# Antibody Fv variants against a RelE/ParE family toxin

The target was a type II toxin-antitoxin system RelE/ParE family toxin from Balneolaceae.

Target sequence: MKLILFTGAAREDYQEAKKWYSEIDQHLGEHFESSIDHALRRVLENPVQFPIVSGDTRKALVRRFPFSVFYIIDEFNIVITAILHHRRNPKHQNR

Starting Fv, with VH and VL each numbered sequentially: VH: EVQLEESGPELVRPGTSVKISCKASGYNNTEDYLGWVKQRPGHGFEWIGDIDISDDDKTNNEKFRGKAILTADTSSSTAYMQLSSLTSEDSAVYFCARVNEEDDPLDYWGQGTSVTVSS VL: DIVLTQAAFSNPVTLGASASISCRSSKSDLASDDNSMFYWYLQKPGQSPQLLIYQGTQRASGAPDRFSGSGSGTDFTLRISRVEAEDVGVYYCAQFFGVYHTFGGGTKLEIK

In silico complex, binder last:
């Protein structure tokens, strides 16, 4: 029953990555989108199944792509705070 | 210890199909993928696609769509690749290799299956 | 499509000398300048490929410490210090960019 909300930064993360893969191959961009959707569905099914990595922020791995979804659980929402390449530290994004 | 054992060499005629296999053993992570890679003499490697043996999660390089069909048998830990409508361009050594899900390199390779298409 | 470009042959080296093998990608890595999605493989004559370097700089298990990887952006280098006869073979760079893998054309190490 919780809603998925994206921060502005997370929305930009998603769009940048999808564009990068789509410029290589349209089907690769579609695969990326599907893998993100899969990760988000798993978060909705059980928000606490993935480990906390900093403060209240949790990290869910994205299948077949070197990305992770970072999120916080709120009373009514699941807030996606970042979607980052595994070698891109959230600290470098000033977030 | 991870081992990938591929099926033996194939000599086939143009226009036919061939199915080769790769049996995985020595690891217990069923979420790892088995990839297929083509090597022709005087050419480098071409990634064909990969498949998770534990389910039907697979991806083909679009250059091989319709050419290569990937399947798996979970109970025998075996991946298969069927090559169809064979031409001389399909004569190659075909490797299977493990895709390590966390780092995604092709870290363990089979011995290769030679496929020769002759008229 | 991403293209990885390698020279087909290295400059010939004497045993014990150092060798460098270059690889250039047609597209920058999506990650930061400090990260790499590049791998190096060695295929010795008559053998399957073996992973030498992953993530641009990390030596794979079993790779001798005289192998090192470096580079960023689109330009990457494999260095072999103290070249030995067993190092003969073809060296391939590779890039992972999602589910897809792409390979360079290979560079044959020549010993004079």
């Amino acid at each position: 029953m919780k809603l998925i909300l994206f921060t502005g930064a997370a929305r930009e993360d998603y769009q940048e990555a999808k564009k990068w893969y789509s410029e290589i191959d349209q089907h690769l961009g579609e695969h990326f989108e599907s893998s993100i959707d899969h990760a988000l569905r798993r978060v909705l099914e059980n928000p606490v199944q993935f480990p906390i990595v900093s403060g209240d922020t949790r990290k869910a791995l994205v299948r077949r792509f070197p990305f992770s979804v970072f999120y916080i659980i709120d009373e009514f929402n699941i807030v996606i705070t970042a979607i980052l390449h595994h070698r891109r530290n959230p600290k470098h994004q000033n977030r | 210890e991870v081992q990938l054992e591929e099926s033996g060499p194939e000599l086939v005629r143009p226009g036919t199909s061939v199915k080769i296999s790769c049996k995985a053993s020595g690891y217990n992570n069923t979420e790892d993928y088995l990839g297929w890679v083509k090597q022709r003499p005087g050419h480098g490697f071409e990634w064909i696609g990969d498949i998770d043996i534990s389910d039907d999660d697979k991806t083909n390089n679009e250059k091989f769509r319709g050419k290569a069909i990937l399947t798996a048998d979970t109970s025998s830990s075996t991946a298969y690749m069927q090559l169809s409508s064979l031409t001389s361009e399909d004569s190659a050594v075909y490797f299977c290799a493990r895709v390590n899900e966390e780092d995604d390199p092709l870290d363990y390779w089979g011995q290769g299956t030679s496929v020769t298409v002759s008229s | 499509d991403i293209v990885l470009t390698q020279a087909a042959f290295s400059n010939p080296v004497t045993l014990g000398a150092s060798a460098s093998i270059s690889c250039r990608s047609s597209k920058s890595d999506l990650a930061s300048d400090d990260n790499s999605m590049f791998y190096w493989y060695l295929q010795k004559p008559g053998q399957s490929p073996q992973l030498l370097i992953y993530q641009g700089t990390q030596r794979a298990s079993g790779a001798p410490d005289r192998f090192s990887g470096s580079g960023s952006g689109t330009d990457f280098t494999l260095r072999i210090s103290r070249v030995e006869a067993e190092d003969v073979g073809v060296y391939y760079c590779a890039q992972f960019f999602g589910v897809y893998h792409t390979f360079g054309g290979g560079t044959k190490l020549e010993i004079k």

All structures and effects on binding described here were computed, and none has been tested by experiment.

Variant 1. VH D103->N / VL D33->G gave a large predicted gain over the starting Fv and became the parent. The start had no reliable pose for comparison, and neither VH N103 in CDR-H3 nor VL G33 in CDR-L1 held a stable contact with the target. Removing negative charge or freeing the backbone may have helped the loops settle, but the contacts did not explain the gain.

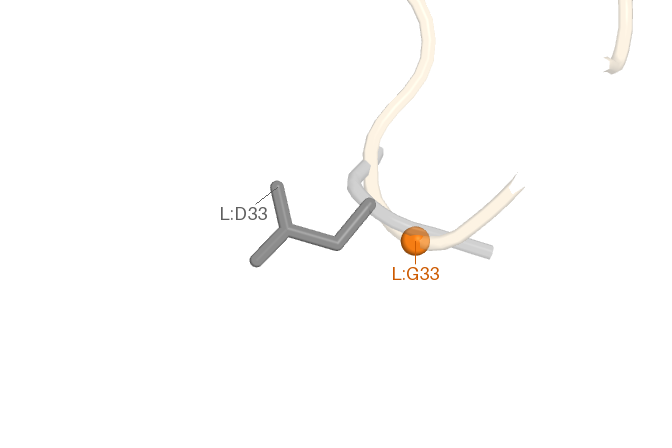
VL D33->G, with the old side chain in gray and the new residue in orange; target residues, blue in the close-ups, are too distant to appear here. Each close-up shows one of several predicted models, with close polar atoms joined by dashes; some don't hold up in repeat predictions, and the text doesn't count them.

Variant 2. With VH E102->T / VL L30->I, predicted affinity was lower than the parent's. In CDR-H3, VH E102 had formed a salt bridge with target K59, rested against L61 and made a backbone hydrogen bond to H86; the shorter, neutral threonine kept none of these. VL I30 stayed on target W20 and F67 but exchanged Y21 for A17 and H85. The lost glutamate contacts were a plausible cause, though the swaps were not tested separately.

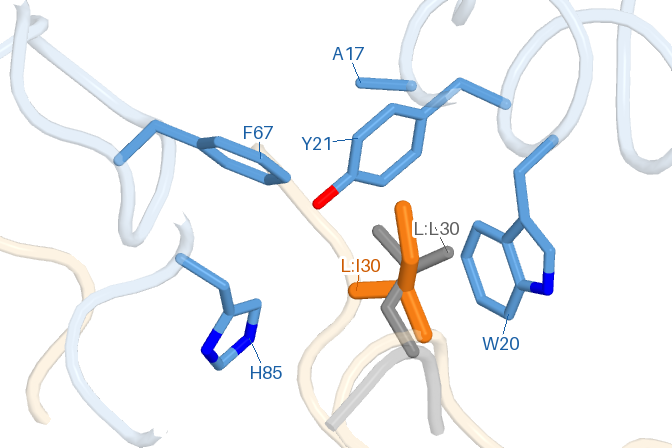
VL L30->I beside target A17, W20, Y21, F67 and H85.

Variant 3. VL L30->D / VL S36->N, both in CDR-L1, was expected to hurt. VL L30 had lain against target W20, Y21 and F67, whereas aspartate only grazed W20. VL N36 loosened the serine's contact with target R87, and VH E102 lost its salt bridge to target K59. A carboxylate is costly to bury among aromatic rings, which may have contributed.

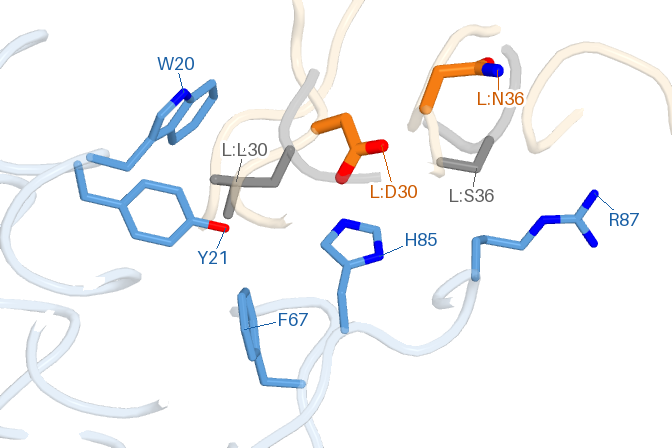
VL L30->D / VL S36->N near target W20, Y21, F67, H85 and R87.

Variant 4. VH Y33->L / VH D104->L raised predicted affinity and replaced variant 1 as the parent. In CDR-H1, VH L33 gave up the tyrosine's hydrogen bond to target R63 but still packed against R63 and R64. In CDR-H3, VH D104 had lacked a lasting contact, while leucine reached target P66. Covering that proline with a nonpolar side chain may have outweighed the lost hydrogen bond, although the gain belonged to the pair.

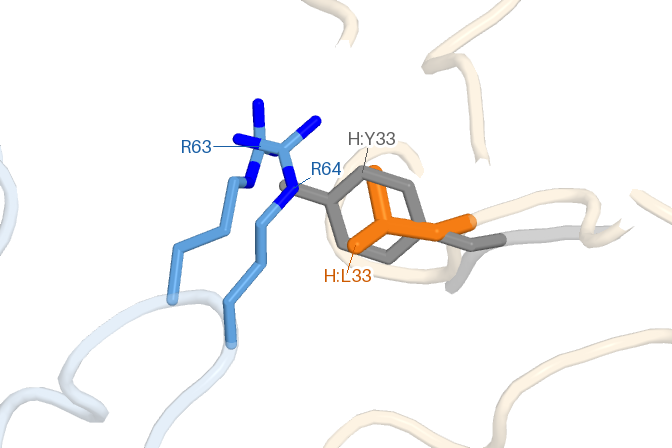
VH Y33->L next to target R63 and R64.

Variant 5. VL S36->K / VL M37->Y was a predicted loss. VL M37 had touched target P66; tyrosine kept that contact, extended to H85, H86 and R87, and hydrogen-bonded to H86. VL K36 lost the serine's faint contact with target R87. A positive charge near that arginine may have been unfavorable, or the ring too bulky; the added contacts alone did not account for the result.

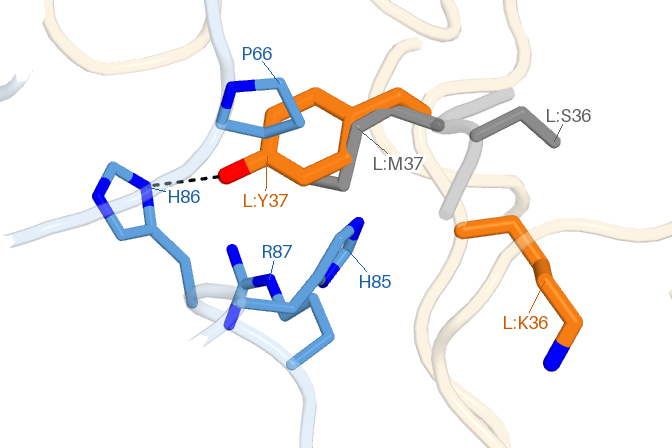
VL M37->Y / VL S36->K with target P66, H85, H86 and R87.

Variant 6. Predicted affinity fell with VH T30->P / VL A31->D / VL S32->F. None of the original residues had a persistent contact, nor did the proline. VL D31 hydrogen-bonded to target Y21, and VL F32 spread across target E16, A17, W20, F67, H85 and R88. However, the pose moved, VH D57 lost its salt bridge to target R63, and VL L30 left target W20. The new CDR-L1 contacts seemed to come at the expense of existing ones.

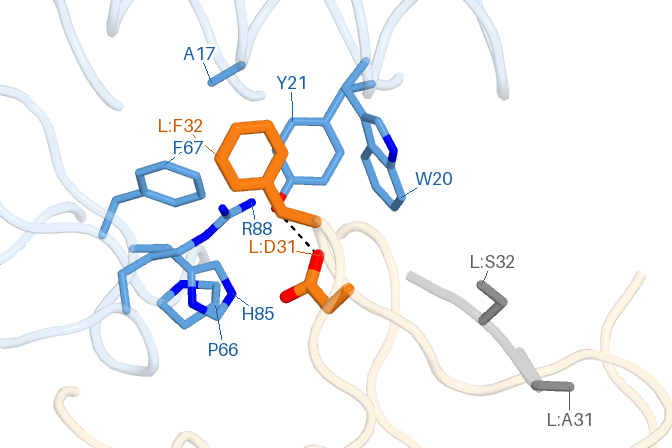
VL S32->F / VL A31->D near target W20, Y21, F67 and H85, with the parent overlaid on the new pose.

Variant 7. VH E102->I / VL A31->D / VL S32->F produced a large predicted loss. VH E102 had only brushed target L61 and H86 in this parent, and isoleucine brushed H86 alone. VL F32 occupied the same patch as before, while VL D31 now hydrogen-bonded to target H85. The pose shifted again, separating VH D57 from its salt bridge with target R63, VL L30 from target W20 and VL M37 from target P66. The repetition pointed to the shared CDR-L1 swaps as a source of disruption.

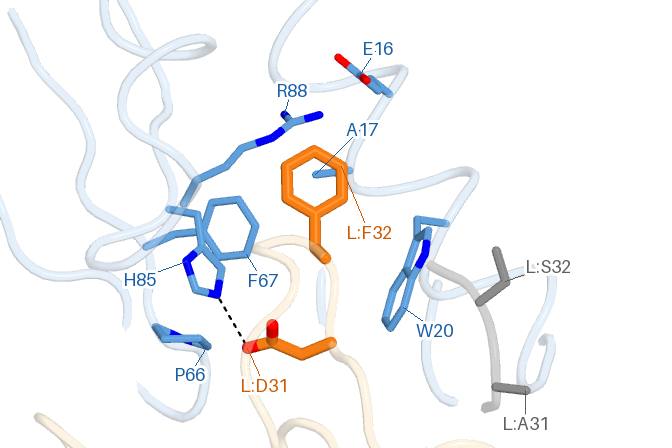
VL S32->F / VL A31->D near target W20, P66, F67 and H85, with the parent overlaid on the new pose.

Variant 8. For VH E31->D / VL S32->F / VL V99->Q, predicted affinity was much lower. The shorter VH D31 lost the glutamate's salt bridges to target R42 and R63. In CDR-L3, VL Q99 kept the backbone hydrogen bond with target R64 and added a hydrogen bond to target H31, but surrendered valine's nonpolar packing on L28 and F65. VL F32 again took over target W20 from VL L30. Any of these changes could have contributed.

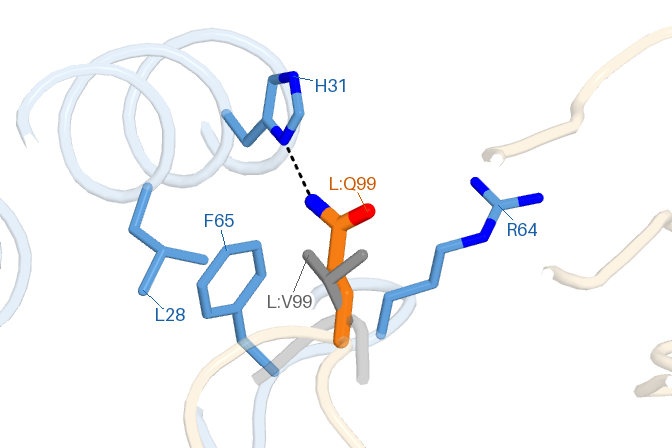
VL V99->Q among target L28, H31, R64 and F65.

Variant 9. VH D52->W / VH D57->Q / VH L104->I was expected to hurt badly. In CDR-H2, VH D52 had formed a salt bridge with target R63, and VH D57 with both R63 and R64. Tryptophan merely lay against R63, and glutamine offered it only a hydrogen bond. VH I104 lost target P66, and the pose shifted. Neutralizing both aspartates while adding bulk probably suited the adjacent arginines poorly.

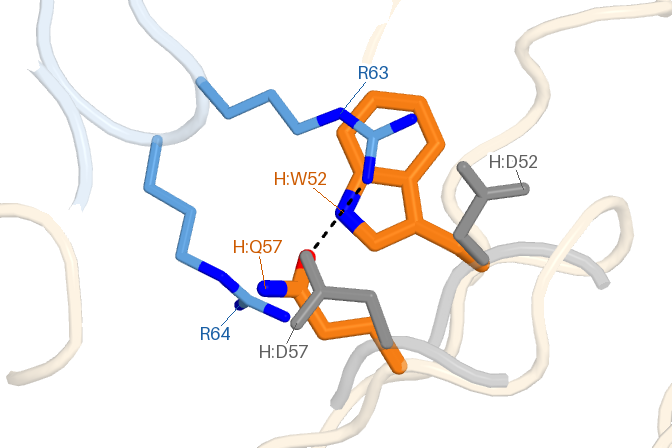
VH D57->Q / VH D52->W facing target R63 and R64.

Variant 10. VH D52->S / VH E101->Q / VH P105->A brought a predicted gain over variant 4 and became the parent. VH S52 gave up the salt bridge to target R63, so that charge was evidently dispensable in this combination, with VH D57 still present. In CDR-H3, VH Q101 traded the glutamate's packing on target L61 for a hydrogen bond to the R64 backbone; an amide can donate to a backbone carbonyl, as a carboxylate cannot. Position VH 105 had no stable contact before or after. VH T59 also gained a hydrogen bond to target R64, so better bonding around that arginine was a possible explanation.

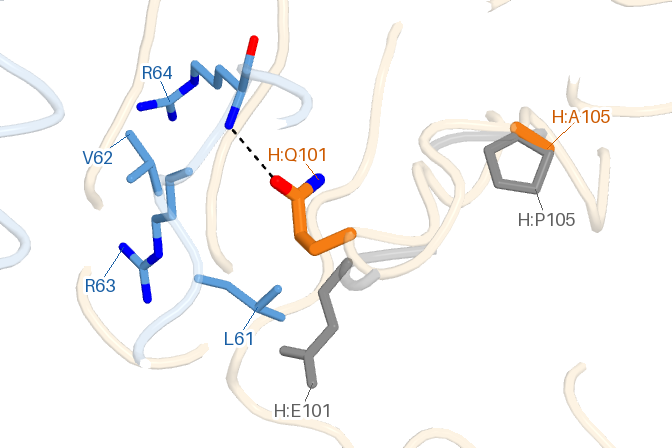
VH E101->Q / VH P105->A near target L61, V62, R63 and R64.

Variant 11. VH T30->P / VL Q58->N left predicted affinity about unchanged, and the parent was retained. Proline lost the backbone hydrogen bond from VH T30 to target R63, which thus appeared to matter little. In CDR-L2, VL N58 skimmed target R87 just as glutamine had.

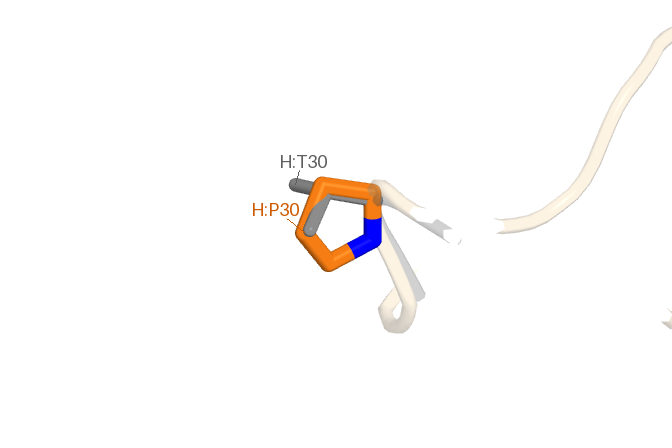
VH T30->P, with no target residue near enough to be drawn.

Variant 12. VH D57->S / VL G98->E lowered predicted affinity. Serine lost the salt bridges to target R63 and R64 and the backbone hydrogen bond to R64, and VH T59 and VH Q101 also lost their hydrogen bonds to that residue. In CDR-L3, where glycine had made only light contacts, VL E98 touched target L28 but brought its charge close to target D25. Both lost attraction and new repulsion were plausible causes.

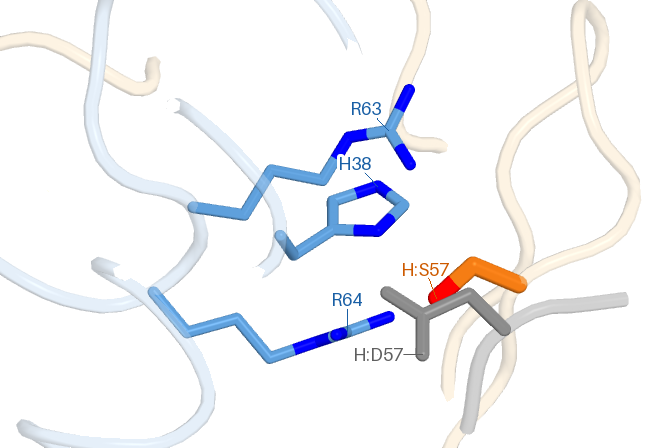
VH D57->S with target H38, R63 and R64.

Variant 13. A large predicted loss followed VH D50->Y / VL S28->T / VL L30->M. In CDR-H2, VH Y50 still lay against target R64 but could not replace the aspartate's salt bridge. VL M30 kept target W20 and F67 while exchanging Y21 and H85 for A17, and VL T28 stayed marginal to W20, like the serine. VL F97 lost its backbone hydrogen bond to target Y21. The missing charge at R64 was a likely contributor, though it was not isolated.

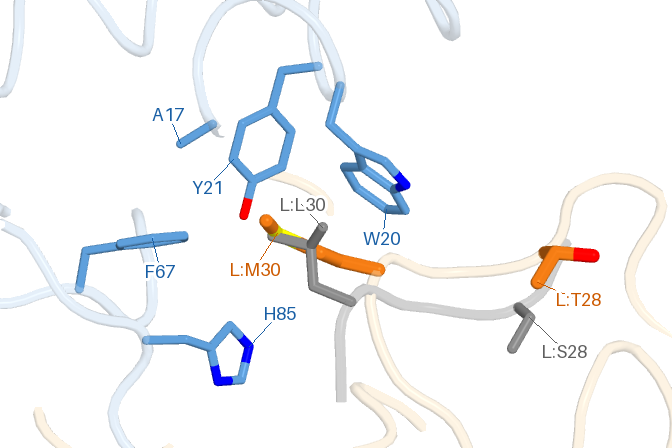
VL L30->M / VL S28->T beside target A17, W20, Y21, F67 and H85.

Variant 14. VH D57->Y / VL L30->F was expected to hurt. VH Y57 kept the backbone hydrogen bond to target R64, packed against H38, R63 and R64, and hydrogen-bonded to target S35, but the salt bridges were gone. VL F30 reached target E16 and A17 while leaving Y21. As with glutamine and serine, a neutral residue at VH 57 accompanied a loss, suggesting that packing did not substitute for charge there.

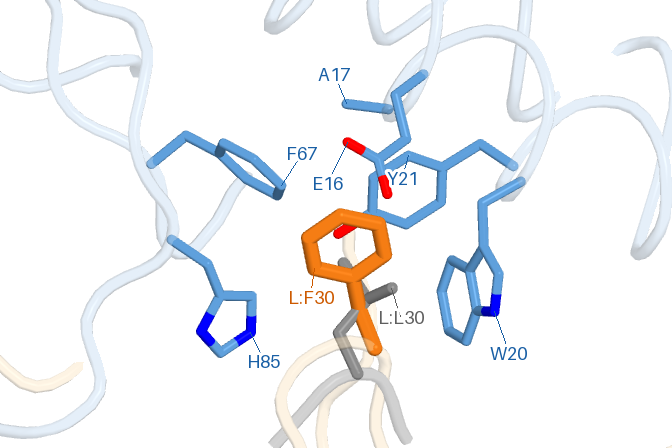
VL L30->F against target E16, A17, W20, Y21, F67 and H85.

Variant 15. VL F97->W / VL Y100->K, both in CDR-L3, was predicted to be roughly neutral and was not carried forward. VL W97 held target I24 but lost the W20 contact and the backbone hydrogen bond to Y21, and VL K100 let go of target L28. New contacts from VH E102 to target K59 and from VH L104 to target R64 and F65 may have compensated.

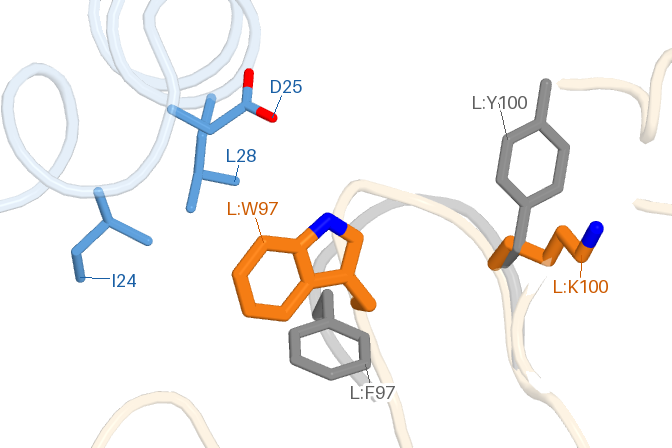
VL F97->W / VL Y100->K near target I24, D25 and L28, with the parent overlaid on the new pose.

Variant 16. With VH E31->D / VL D34->G / VL F96->A, predicted affinity hardly moved, and the parent stayed. Unlike in variant 8, VH D31 kept the salt bridge to target R42. VL G34 lost a backbone hydrogen bond to target R87, and VL A96 gave up the phenylalanine's packing on target R64, F65 and P66. VH L104 picked up target R64 and F65, perhaps covering for the missing ring.

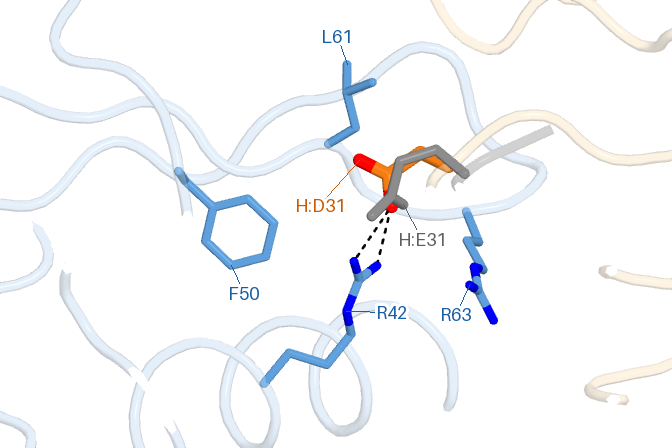
VH E31->D with target R42, F50, L61 and R63.

Variant 17. VH S52->N / VL L30->S made no clear predicted difference and was not adopted. VH N52 sat more closely against target R63 than serine had, while VL S30 lost all of leucine's packing on target W20, Y21, F67 and H85. The contacts did not readily explain this tolerance. Unless asparagine offset a real cost, VL L30 mattered less than the earlier losses suggested, since each had included other swaps.

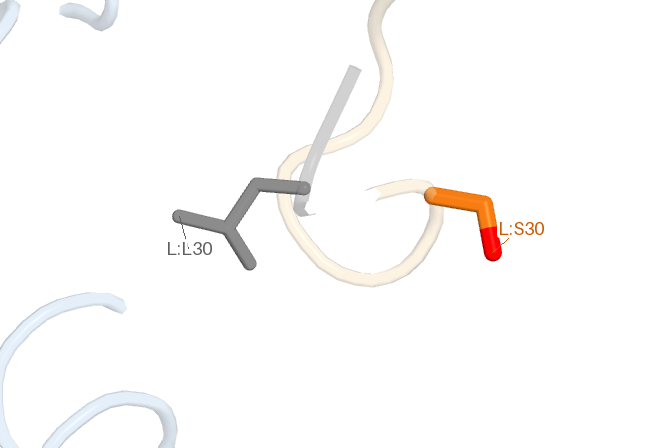
VL L30->S, with the parent overlaid on the new pose and no target residue within drawing range.

Variant 10 was the best design overall, with a large predicted gain over the start and an interface modeled with moderate confidence. It carried VH Y33->L / D52->S / E101->Q / D103->N / D104->L / P105->A and VL D33->G.

Final Fv: VH: EVQLEESGPELVRPGTSVKISCKASGYNNTEDLLGWVKQRPGHGFEWIGDISISDDDKTNNEKFRGKAILTADTSSSTAYMQLSSLTSEDSAVYFCARVNQENLALDYWGQGTSVTVSS VL: DIVLTQAAFSNPVTLGASASISCRSSKSDLASGDNSMFYWYLQKPGQSPQLLIYQGTQRASGAPDRFSGSGSGTDFTLRISRVEAEDVGVYYCAQFFGVYHTFGGGTKLEIK

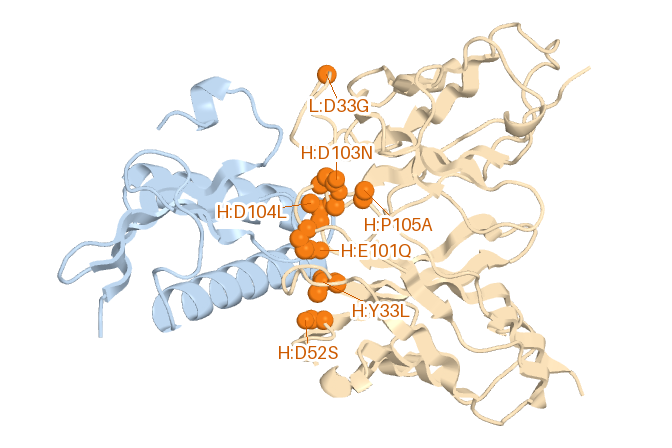
The final complex, with the target in pale blue, the Fv in pale orange and side chains that differ from the start as orange spheres.

The predictions favored an interface centered on target R63 and R64, met by aspartates at VH 50, 55 and 57, leucine packing at VH 33, and hydrogen bonds from VH T59 and VH Q101. An acid at VH 31 paired with target R42, while VH 52 did best as a small or modestly sized neutral residue. Nonpolar side chains suited the neighboring surface, with VH L104 and VL M37 on target P66 and VL V99 on target L28 and F65. VL L30 and VL F97 covered the region around target W20, although these contacts, like those of VL F96, could be reduced in some combinations without a clear predicted cost.

The predictions argued against neutralizing VH D50 or VH D57, replacing VH E102, adding bulk at VH 52, VL 32 or VL 37, and placing an acid near target D25 or a lysine near target R87. Because every swap came with others, these preferences remained inferences. Overall, the models favored removing acids that lacked a partner and preserving the main salt bridges to target R63 and R64 over adding contacts with larger rings.